# Side-chain swaps in a nanobody directed at a putative bacterial pterin-4-alpha-carbinolamine dehydratase

The nanobody covers a surface of this putative pterin-4-alpha-carbinolamine dehydratase formed by two helices, neighbouring loops and a few strand residues. Aromatic and aliphatic side chains make up much of the patch, with charged residues among them. All structures and outcomes described here are computed, and none has been confirmed by experiment.

Target sequence: MTTADELRARHCTPQTQALPEARVAALLALLDGWQREGKAIVRTFSFPYYAATLGFVNRIAPMIHEQDHHPELTVTYNRCTVRYWTHSVDGGQGGLSENDFICAARIDALYREAL

Starting nanobody: QVQLQESGGGLVQPGGSLRLSCAASGRIDSRYIMSWFRQAPGKEREFVATAHWDDGSGFYADSVQGRFTVSRDNAKNTVYLQMNSLKPEDTAVYYCAIHDIRSFTFPPLYWGQGTQVTVSS

Here is the predicted structure of the unmutated complex.
């Protein structure tokens, strides 16, 4: 039985196949606040003002760089939307891999630890 | 040092209203912004609302937009959270926090002690 803590302790590795839908559902159930959106998972984090929103981006950036698995980030005055998918799976058609869930769990921990 | 004290929590029925207050002791000026967070049992602490210094306008989490209103009284170093149309999902400890608007760090500088809000029939 995989927990969110066990998931975020894993490291991203090269992925070639998208996860089966049952596996996606199981991993997504370990996370709070993330939703499926097409071939991606998405969470929007809210902040009191712009510099705090940018502070969150600065806080997650070292993890993103270390894992070499990059999200799409949308930053507004008081929100940061993190969108993860893995473009390389299924011959470049893209989808969700374990990497997306590893990084989502790590971002959740970084957010939670700041509060 | 700044200390924050929340008040106004309590038990209320769904659809009801409460008004929370957070008083700051110490020197607060326009470089600081006051905001509300909440934490439901077993959940992570989450942002609720913040009040802008100048015009009292606020930002709100999606889950409370249209139902909650922030305001502040700069002479009293106090921020208010008017909570209308309360739902059981709003049950949480509500915390006041102070941020330095020039800081590029996410964590607030100071937290209040919290006030319990319980919405149940």
């Amino acid at each position: 039985m995989t927990t969110a803590d066990e998931l975020r302790a894993r490291h991203c590795t090269p992925q070639t196949q998208a996860l089966p839908e049952a596996r996606v559902a199981a991993l997504l159930a370990l996370l709070d606040g993330w939703q499926r959106e097409g071939k991606a998972i998405v969470r929007t984090f809210s902040f009191p003002y712009y510099a705090a929103t940018l502070g969150f981006v600065n806080r997650i950036a070292p993890m993103i760089h270390e894992q070499d698995h990059h999200p799409e980030l949308t930053v507004t005055y008081n929100r940061c939307t993190v969108r993860y998918w893995t473009h390389s799976v299924d011959g470049g058609q893209g989808g969700l891999s374990e990497n997306d869930f590893i990084c989502a769990a790590r971002i959740d921990a970084l957010y939670r630890e700041a509060l | 040092q700044v200390q924050l004290q929340e008040s106004g929590g309590g038990l209320v029925q769904p659809g009801g209203s409460l008004r929370l207050s957070c008083a700051a002791s110490g020197r607060i000026d326009s470089r600081y912004i006051m905001s509300w967070f909440r934490q439901a049992p077993g959940k992570e602490r989450e942002f609720v609302a913040t009040a802008h210094w100048d015009d009292g306008s606020g930002f709100y989490a999606d889950s409370v937009q249209g139902r909650f209103t922030v305001s502040r009284d700069n002479a009293k170093n106090t921020v208010y959270l008017q909570m209308n149309s309360l739902k059981p999902e709003d049950t949480a400890v509500y915390y006041c926090a102070i941020h330095d608007i020039r800081s590029f760090t996410f964590p607030p500088l100071y937290w209040g002690q919290g006030t319990q809000v319980t919405v149940s029939s």

Residues are numbered sequentially along each chain, without an antibody numbering scheme. In the starting model, the binder's CDR3 loop lies across target Tyr49 and the helices, CDR2 meets target Pro48, Tyr77 and Asn78, and the framework adds nonpolar contacts and salt bridges. Each round alters the current lead, initially the starting nanobody, and is compared with it. Swaps always refer to binder residues.

Round 1. Ile101→Arg, in CDR3, is predicted to be tolerated, with no clear gain. Arginine rests against target Tyr49 as isoleucine does, plausibly through the aliphatic part of its side chain. Binder Ser103 and Thr105 gain backbone hydrogen bonds to that tyrosine, while framework Trp111 loses contact with target Leu115. The lead is unchanged.

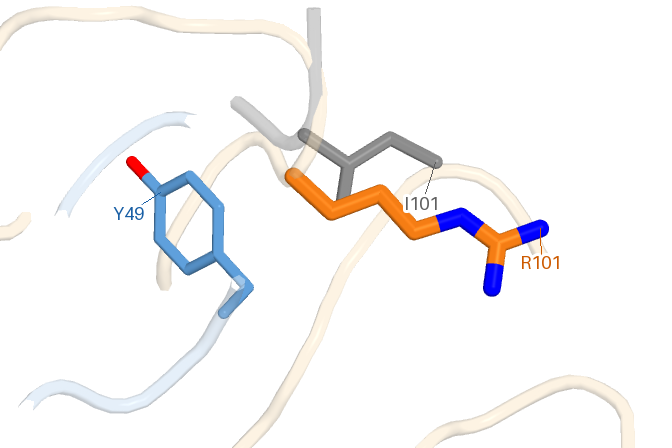
Ile101→Arg beside target Tyr49, with the old side chain in gray, the new one in orange and the target in blue. These views use one predicted model apiece and draw its polar contacts as dashes; the discussion ignores those that don't recur across predictions.

Round 2. Ser35→Pro/Phe104→Arg, in CDR1 and CDR3 respectively, is expected to reduce affinity. In the lead, Ser35 only grazes target Pro48, while Phe104 lies against target Ala51 and Leu54. The variant cannot be placed reliably, so its contacts are unknown. Proline may disturb the backbone and arginine brings charge to a nonpolar patch, but this round cannot separate the two. Neither is kept.

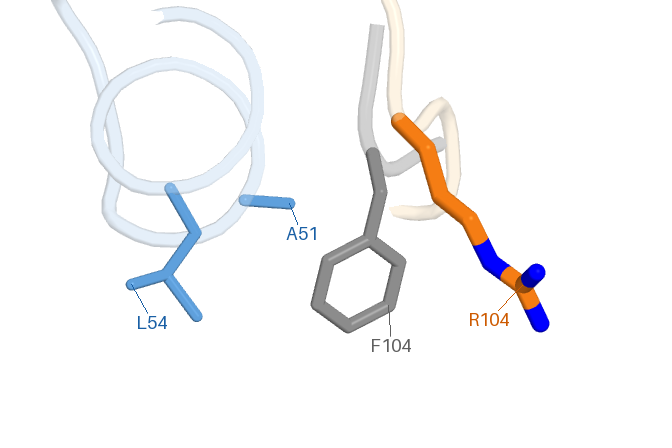
Phe104→Arg with target Ala51 and Leu54.

Round 3. Ser103→Gly, in CDR3, is predicted to be damaging and is dropped. Serine makes only glancing contact with target Tyr49, Ala51 and Ala52, so lost packing hardly explains the result. The variant's position on the target is uncertain; glycine may make the loop too flexible to hold its shape.

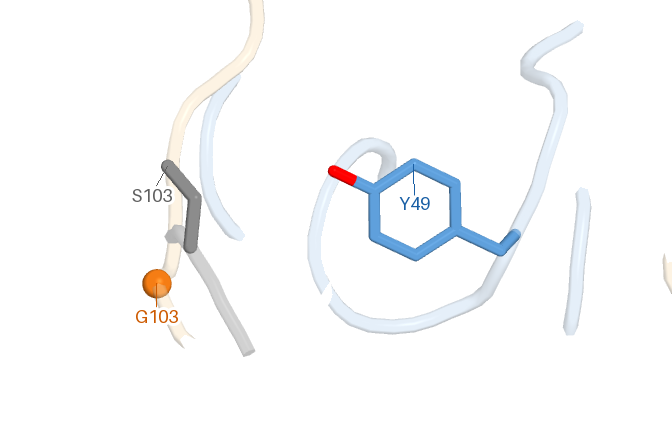
Ser103→Gly near target Tyr49.

Round 4. With Ser103→Arg, predicted affinity stays about level. The longer side chain still only brushes target Tyr49 and Ala51, and its charge finds no evident partner. The position apparently has room for a large residue, but the lead keeps serine.

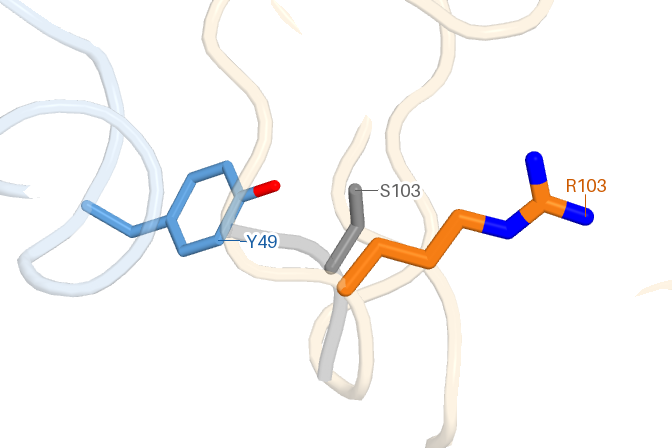
Ser103→Arg near target Tyr49.

Round 5. On introducing Ser35→Phe in CDR1, the modelled interface deteriorates sharply. The small serine sits just within reach of target Pro48, and no dependable binding arrangement emerges with phenylalanine. A bulky ring here may crowd the base of the binding loops. The swap is discarded.

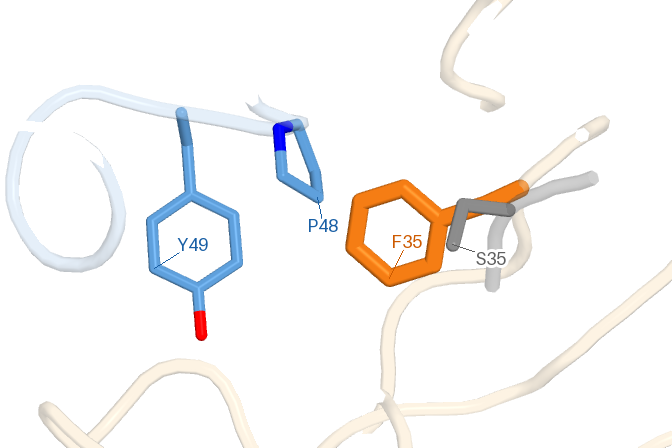
Ser35→Phe with target Pro48 and Tyr49.

Round 6. Phe104→Arg, now alone, is expected to reduce affinity. The ring that covers target Ala51 and Leu54 is gone, and the model again fails to settle on a placement. This helical patch probably suits a large hydrophobic group better than a charged one. The swap is thus harmful without the proline of round 2, and Phe104 stays.

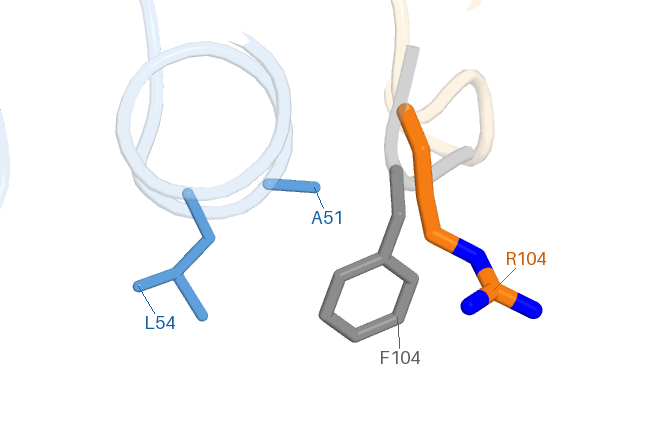
Phe104→Arg against target Ala51 and Leu54.

Round 7. Ile101→Val is predicted to be neutral. The shorter side chain retains only light contact with target Tyr49 and Ala51, while binder Phe106 picks up target Ala52. Close packing from position 101 appears dispensable, and the lead stands.

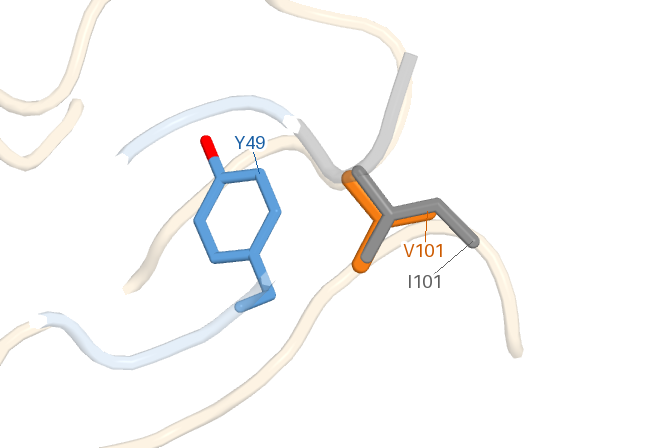
Ile101→Val beside target Tyr49.

Round 8. With Pro107→Glu, in CDR3, predicted affinity rises. Glutamate touches target Ala114 just as proline does, and it forms no identified salt bridge. The difference appears at the neighbouring binder residue, Phe106, which now also reaches target Ala52 and Arg59. Removing proline's backbone constraint may let that ring seat more fully. This variant becomes the current lead.

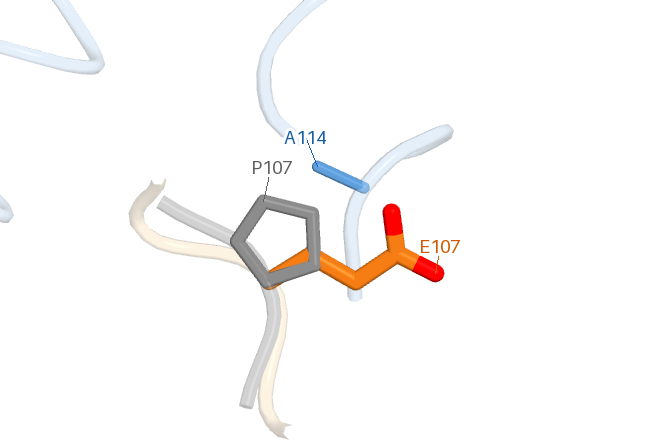
Pro107→Glu next to target Ala114.

Round 9. Asp100→Met/Ser103→Trp, both in CDR3, is predicted to be damaging. Position 100 loses its backbone hydrogen bond to target Tyr49, and tryptophan merely skims target Tyr49, Ala51 and Ala52. The binder also shifts, so that its Phe47, Phe59 and Phe106 gain contacts with target Leu115, Ser46 and Pro48, respectively. Meanwhile, binder Phe37 leaves target Leu115, and the salt bridges from binder Lys43 to target Asp32 and from binder Glu44 to target Arg43 break. The new packing seems not to repay these losses. Neither swap can be singled out, and both are dropped.

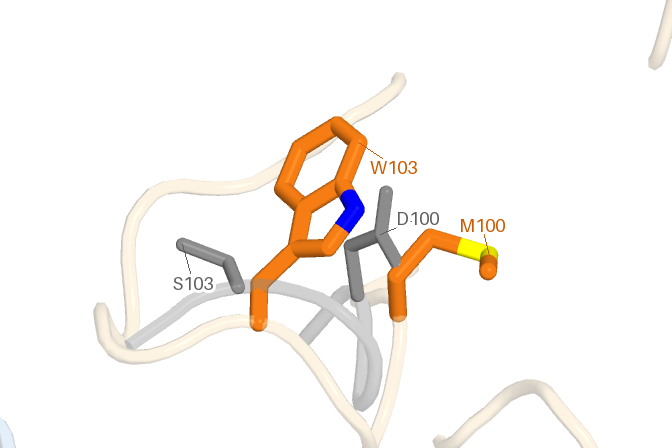
Asp100→Met/Ser103→Trp, with no target residue close enough to be drawn.

Round 10. Ile101→Pro leaves predicted affinity essentially unchanged. The proline ring maintains contact with target Tyr49, and binder Glu44 gains a salt bridge to target Arg112. Position 101 has now accepted charged, smaller and cyclic replacements, suggesting that little depends on its exact chemistry. Isoleucine is retained.

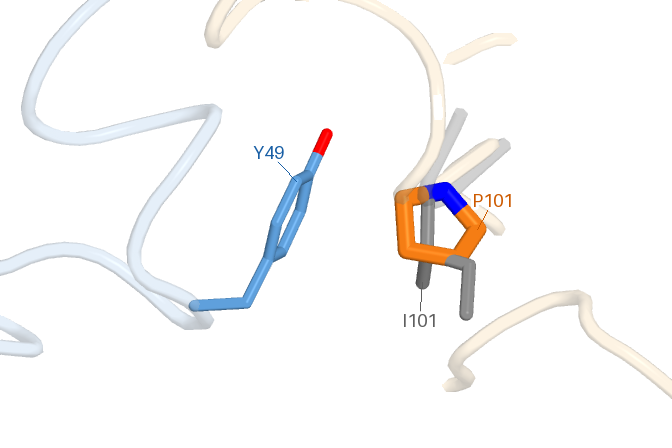
Ile101→Pro beside target Tyr49.

Round 11. Phe104→Lys/Phe106→Tyr, both in CDR3, is expected to reduce affinity greatly. In the lead, Phe104 covers target Ala51 and Leu54, while Phe106 occupies a pocket lined by target Phe47, Ala52, Gly55, Phe56, Arg59, Tyr111, Ala114 and Leu115. The variant has no trustworthy docked structure. Lysine may be unsuitable for the same reason as arginine, and the tyrosine hydroxyl may lack a partner, but their separate effects are unknown. The pair is rejected.

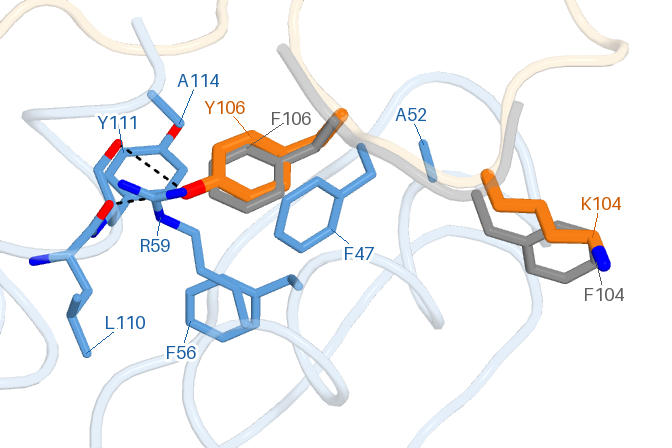
Phe104→Lys/Phe106→Tyr with target Phe47, Ala52, Phe56, Arg59, Leu110, Tyr111 and Ala114.

Round 12. With Phe106→Thr, predicted affinity falls steeply. Threonine still touches target Phe47, Phe56 and Ala114 and hydrogen-bonds to the Ala114 backbone, but it misses the rest of the pocket. Binder Ile101 also loses target Tyr49, although binder Glu44 gains the salt bridge to target Arg112. The added polar contacts apparently cannot compensate for leaving a largely hydrophobic pocket underfilled. The lead keeps phenylalanine.

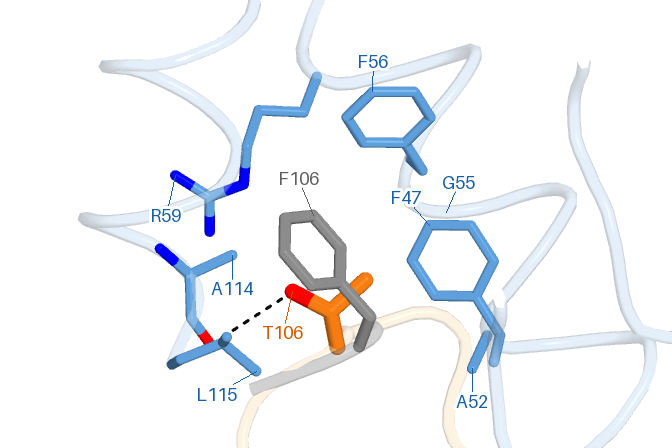
Phe106→Thr among target Phe47, Ala52, Gly55, Phe56, Arg59, Ala114 and Leu115.

Round 13. Phe59→Tyr, in CDR2, is predicted to be tolerated. Either ring lies against target Tyr77 and Asn78, and the added hydroxyl makes no identified hydrogen bond. With no clear benefit, the swap is not adopted.

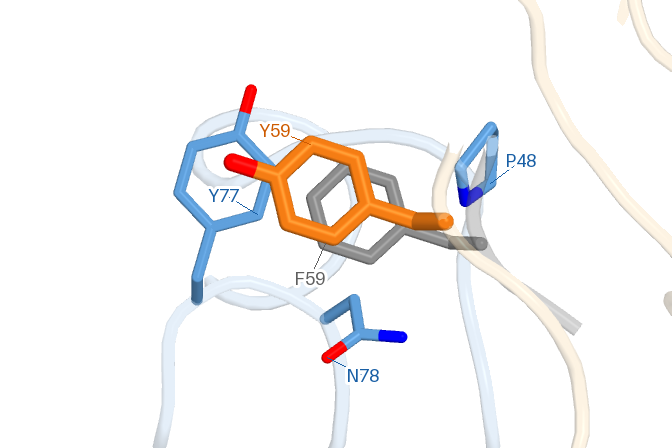
Phe59→Tyr with target Pro48, Tyr77 and Asn78.

Round 14. The modelled interface is indifferent to Arg102→Lys in CDR3. Neither side chain makes persistent contact with the target, and the positive charge is conserved, so little change would be expected. Arginine remains.

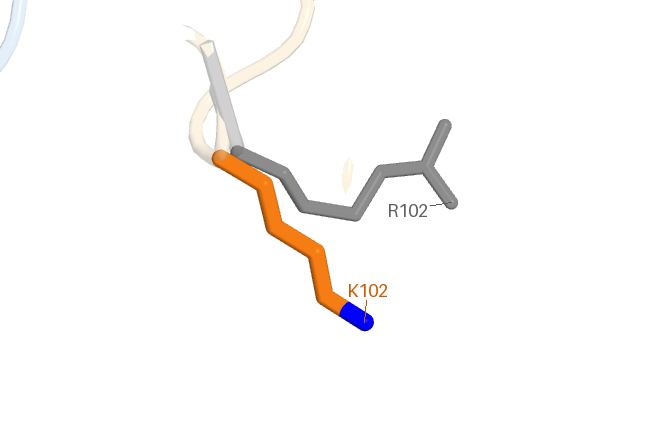
Arg102→Lys, with no target residue close enough to be drawn.

Round 15. Phe106→Leu is expected to have little effect on affinity. Leucine contacts target Phe47, Gly55, Phe56 and Ala114, while giving up target Ala52, Arg59, Tyr111 and Leu115. The contrast with threonine suggests that sufficient hydrophobic bulk in the heart of the pocket matters more than aromaticity. The lead does not change.

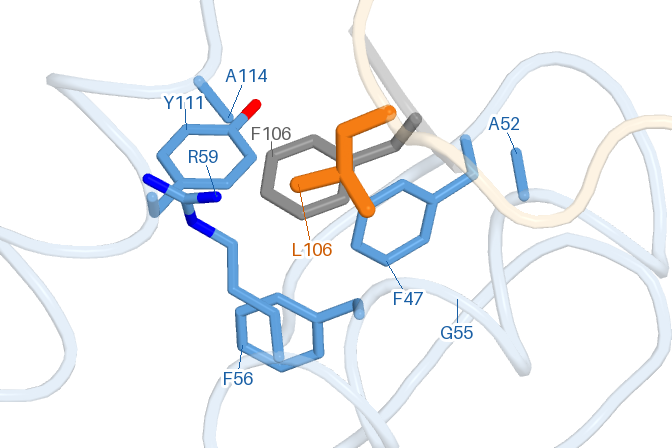
Phe106→Leu among target Phe47, Ala52, Gly55, Phe56, Arg59, Tyr111 and Ala114.

Round 16. Under Phe104→Thr, the modelled interface deteriorates. Threonine no longer reaches target Leu54 and only brushes target Ala51 and Gly55, while binder Ile101 loses contact with target Tyr49. Because this replacement is uncharged, the common problem at position 104 is probably loss of the large nonpolar ring. The swap is set aside.

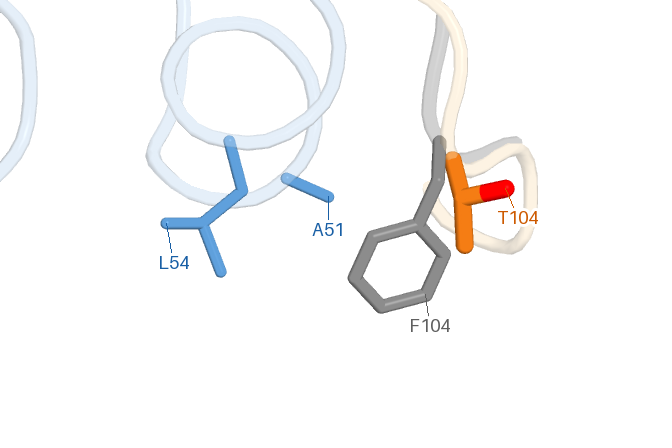
Phe104→Thr against target Ala51 and Leu54.

Round 17. His99→Met/Ser103→Met, both in CDR3, is predicted to be tolerated without advantage. Met99 takes over histidine's contacts with target Pro48 and Tyr49. Met103 forms a backbone hydrogen bond to that tyrosine, and binder Ile33 gains contact with target Pro48. Flexible methionines seem able to fit here as a pair, but neither is carried forward.

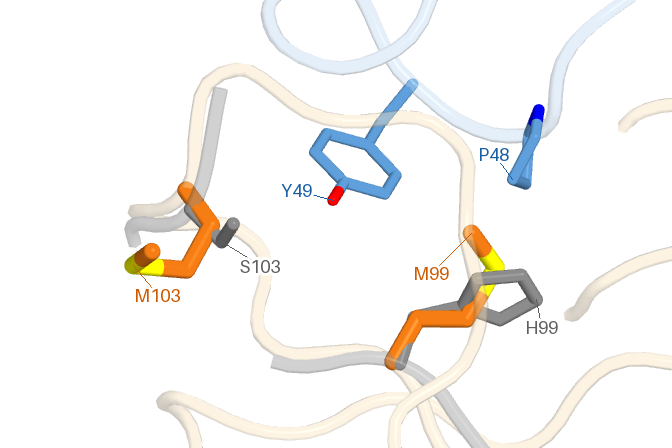
His99→Met/Ser103→Met with target Pro48 and Tyr49.

Round 18. Phe59→Val/Phe106→Trp, in CDR2 and CDR3 respectively, is expected to enhance affinity. Valine preserves the contacts with target Tyr77 and Asn78 despite its smaller size. Tryptophan keeps the pocket contacts other than target Ala52 and adds a hydrogen bond to the backbone of target Tyr111, presumably through its indole NH. Binder Glu44 also bridges to target Arg112. A ring that both fills the pocket and donates a hydrogen bond is an attractive explanation, but neither swap is tested alone, so the gain belongs to the pair. Both enter the current lead.

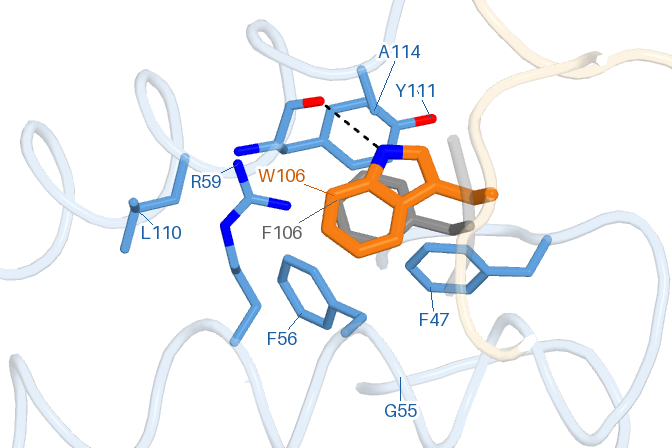
Phe106→Trp among target Phe47, Gly55, Phe56, Arg59, Leu110, Tyr111 and Ala114.

Round 19. Ser103→Arg is predicted to be advantageous and is kept. In this lead, serine already has a backbone hydrogen bond to target Tyr49, and arginine preserves it, so the contacts do not explain the gain. The same swap is neutral in round 4, which suggests that its value depends on the changes adopted since.

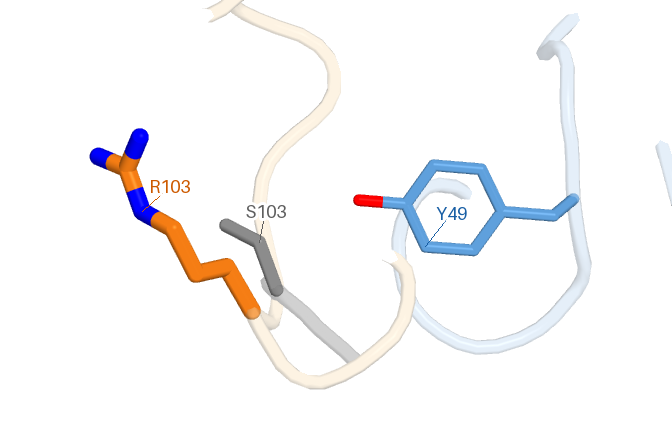
Ser103→Arg near target Tyr49.

The best design overall is the product of round 19 and carries Phe59→Val/Ser103→Arg/Phe106→Trp/Pro107→Glu. Its predicted affinity is far above that of the starting nanobody, and its interface is modelled with confidence.

Final nanobody: QVQLQESGGGLVQPGGSLRLSCAASGRIDSRYIMSWFRQAPGKEREFVATAHWDDGSGVYADSVQGRFTVSRDNAKNTVYLQMNSLKPEDTAVYYCAIHDIRRFTWEPLYWGQGTQVTVSS

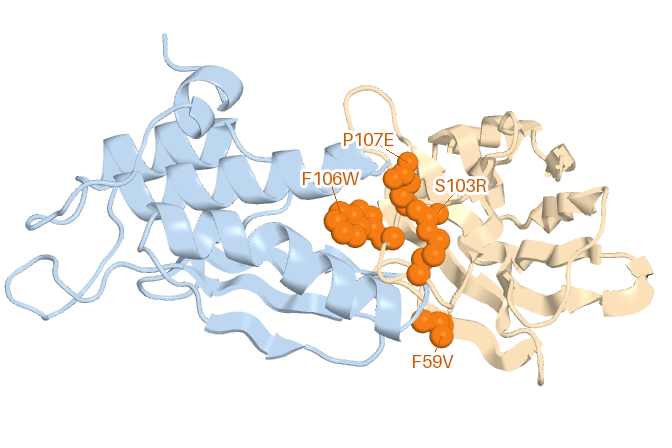
The final complex, with the target in pale blue, the binder in pale orange and the side chains that differ from the start as orange spheres.

For this target, the predictions favor an interface anchored by large hydrophobic side chains in CDR3. Binder position 106 should fill the pocket around target Phe47, Phe56 and Ala114. Phenylalanine and leucine both serve, and the best design uses tryptophan, which also hydrogen-bonds to the backbone of target Tyr111. Binder position 104 favors phenylalanine over target Ala51 and Leu54. Glutamate is preferred to proline at binder position 107, and arginine to serine at 103 once the other swaps are present.

Around these anchors, the best model holds target Tyr49 through backbone hydrogen bonds from binder Asp100, Arg103 and Thr105, and target Tyr77 through binder His52. Framework Phe37 and Trp111 cover target Leu115, and framework Phe47 lies over target Ser46, Phe47 and Pro48. Salt bridges join binder Lys43 to target Asp32, binder Glu44 to target Arg43 and Arg112, and binder Asp62 to target Arg79. Most of these supporting positions are not themselves varied. Binder positions 59 and 101 appear permissive, and 102 accepts either basic residue.

The predictions disfavor charged or small polar residues at binder position 104, a small polar residue at 106, glycine at 103, a bulky ring in place of Ser35, and the Asp100→Met/Ser103→Trp combination. Extra hydrogen bonds or salt bridges are not expected to make up for lost hydrophobic bulk at the anchors.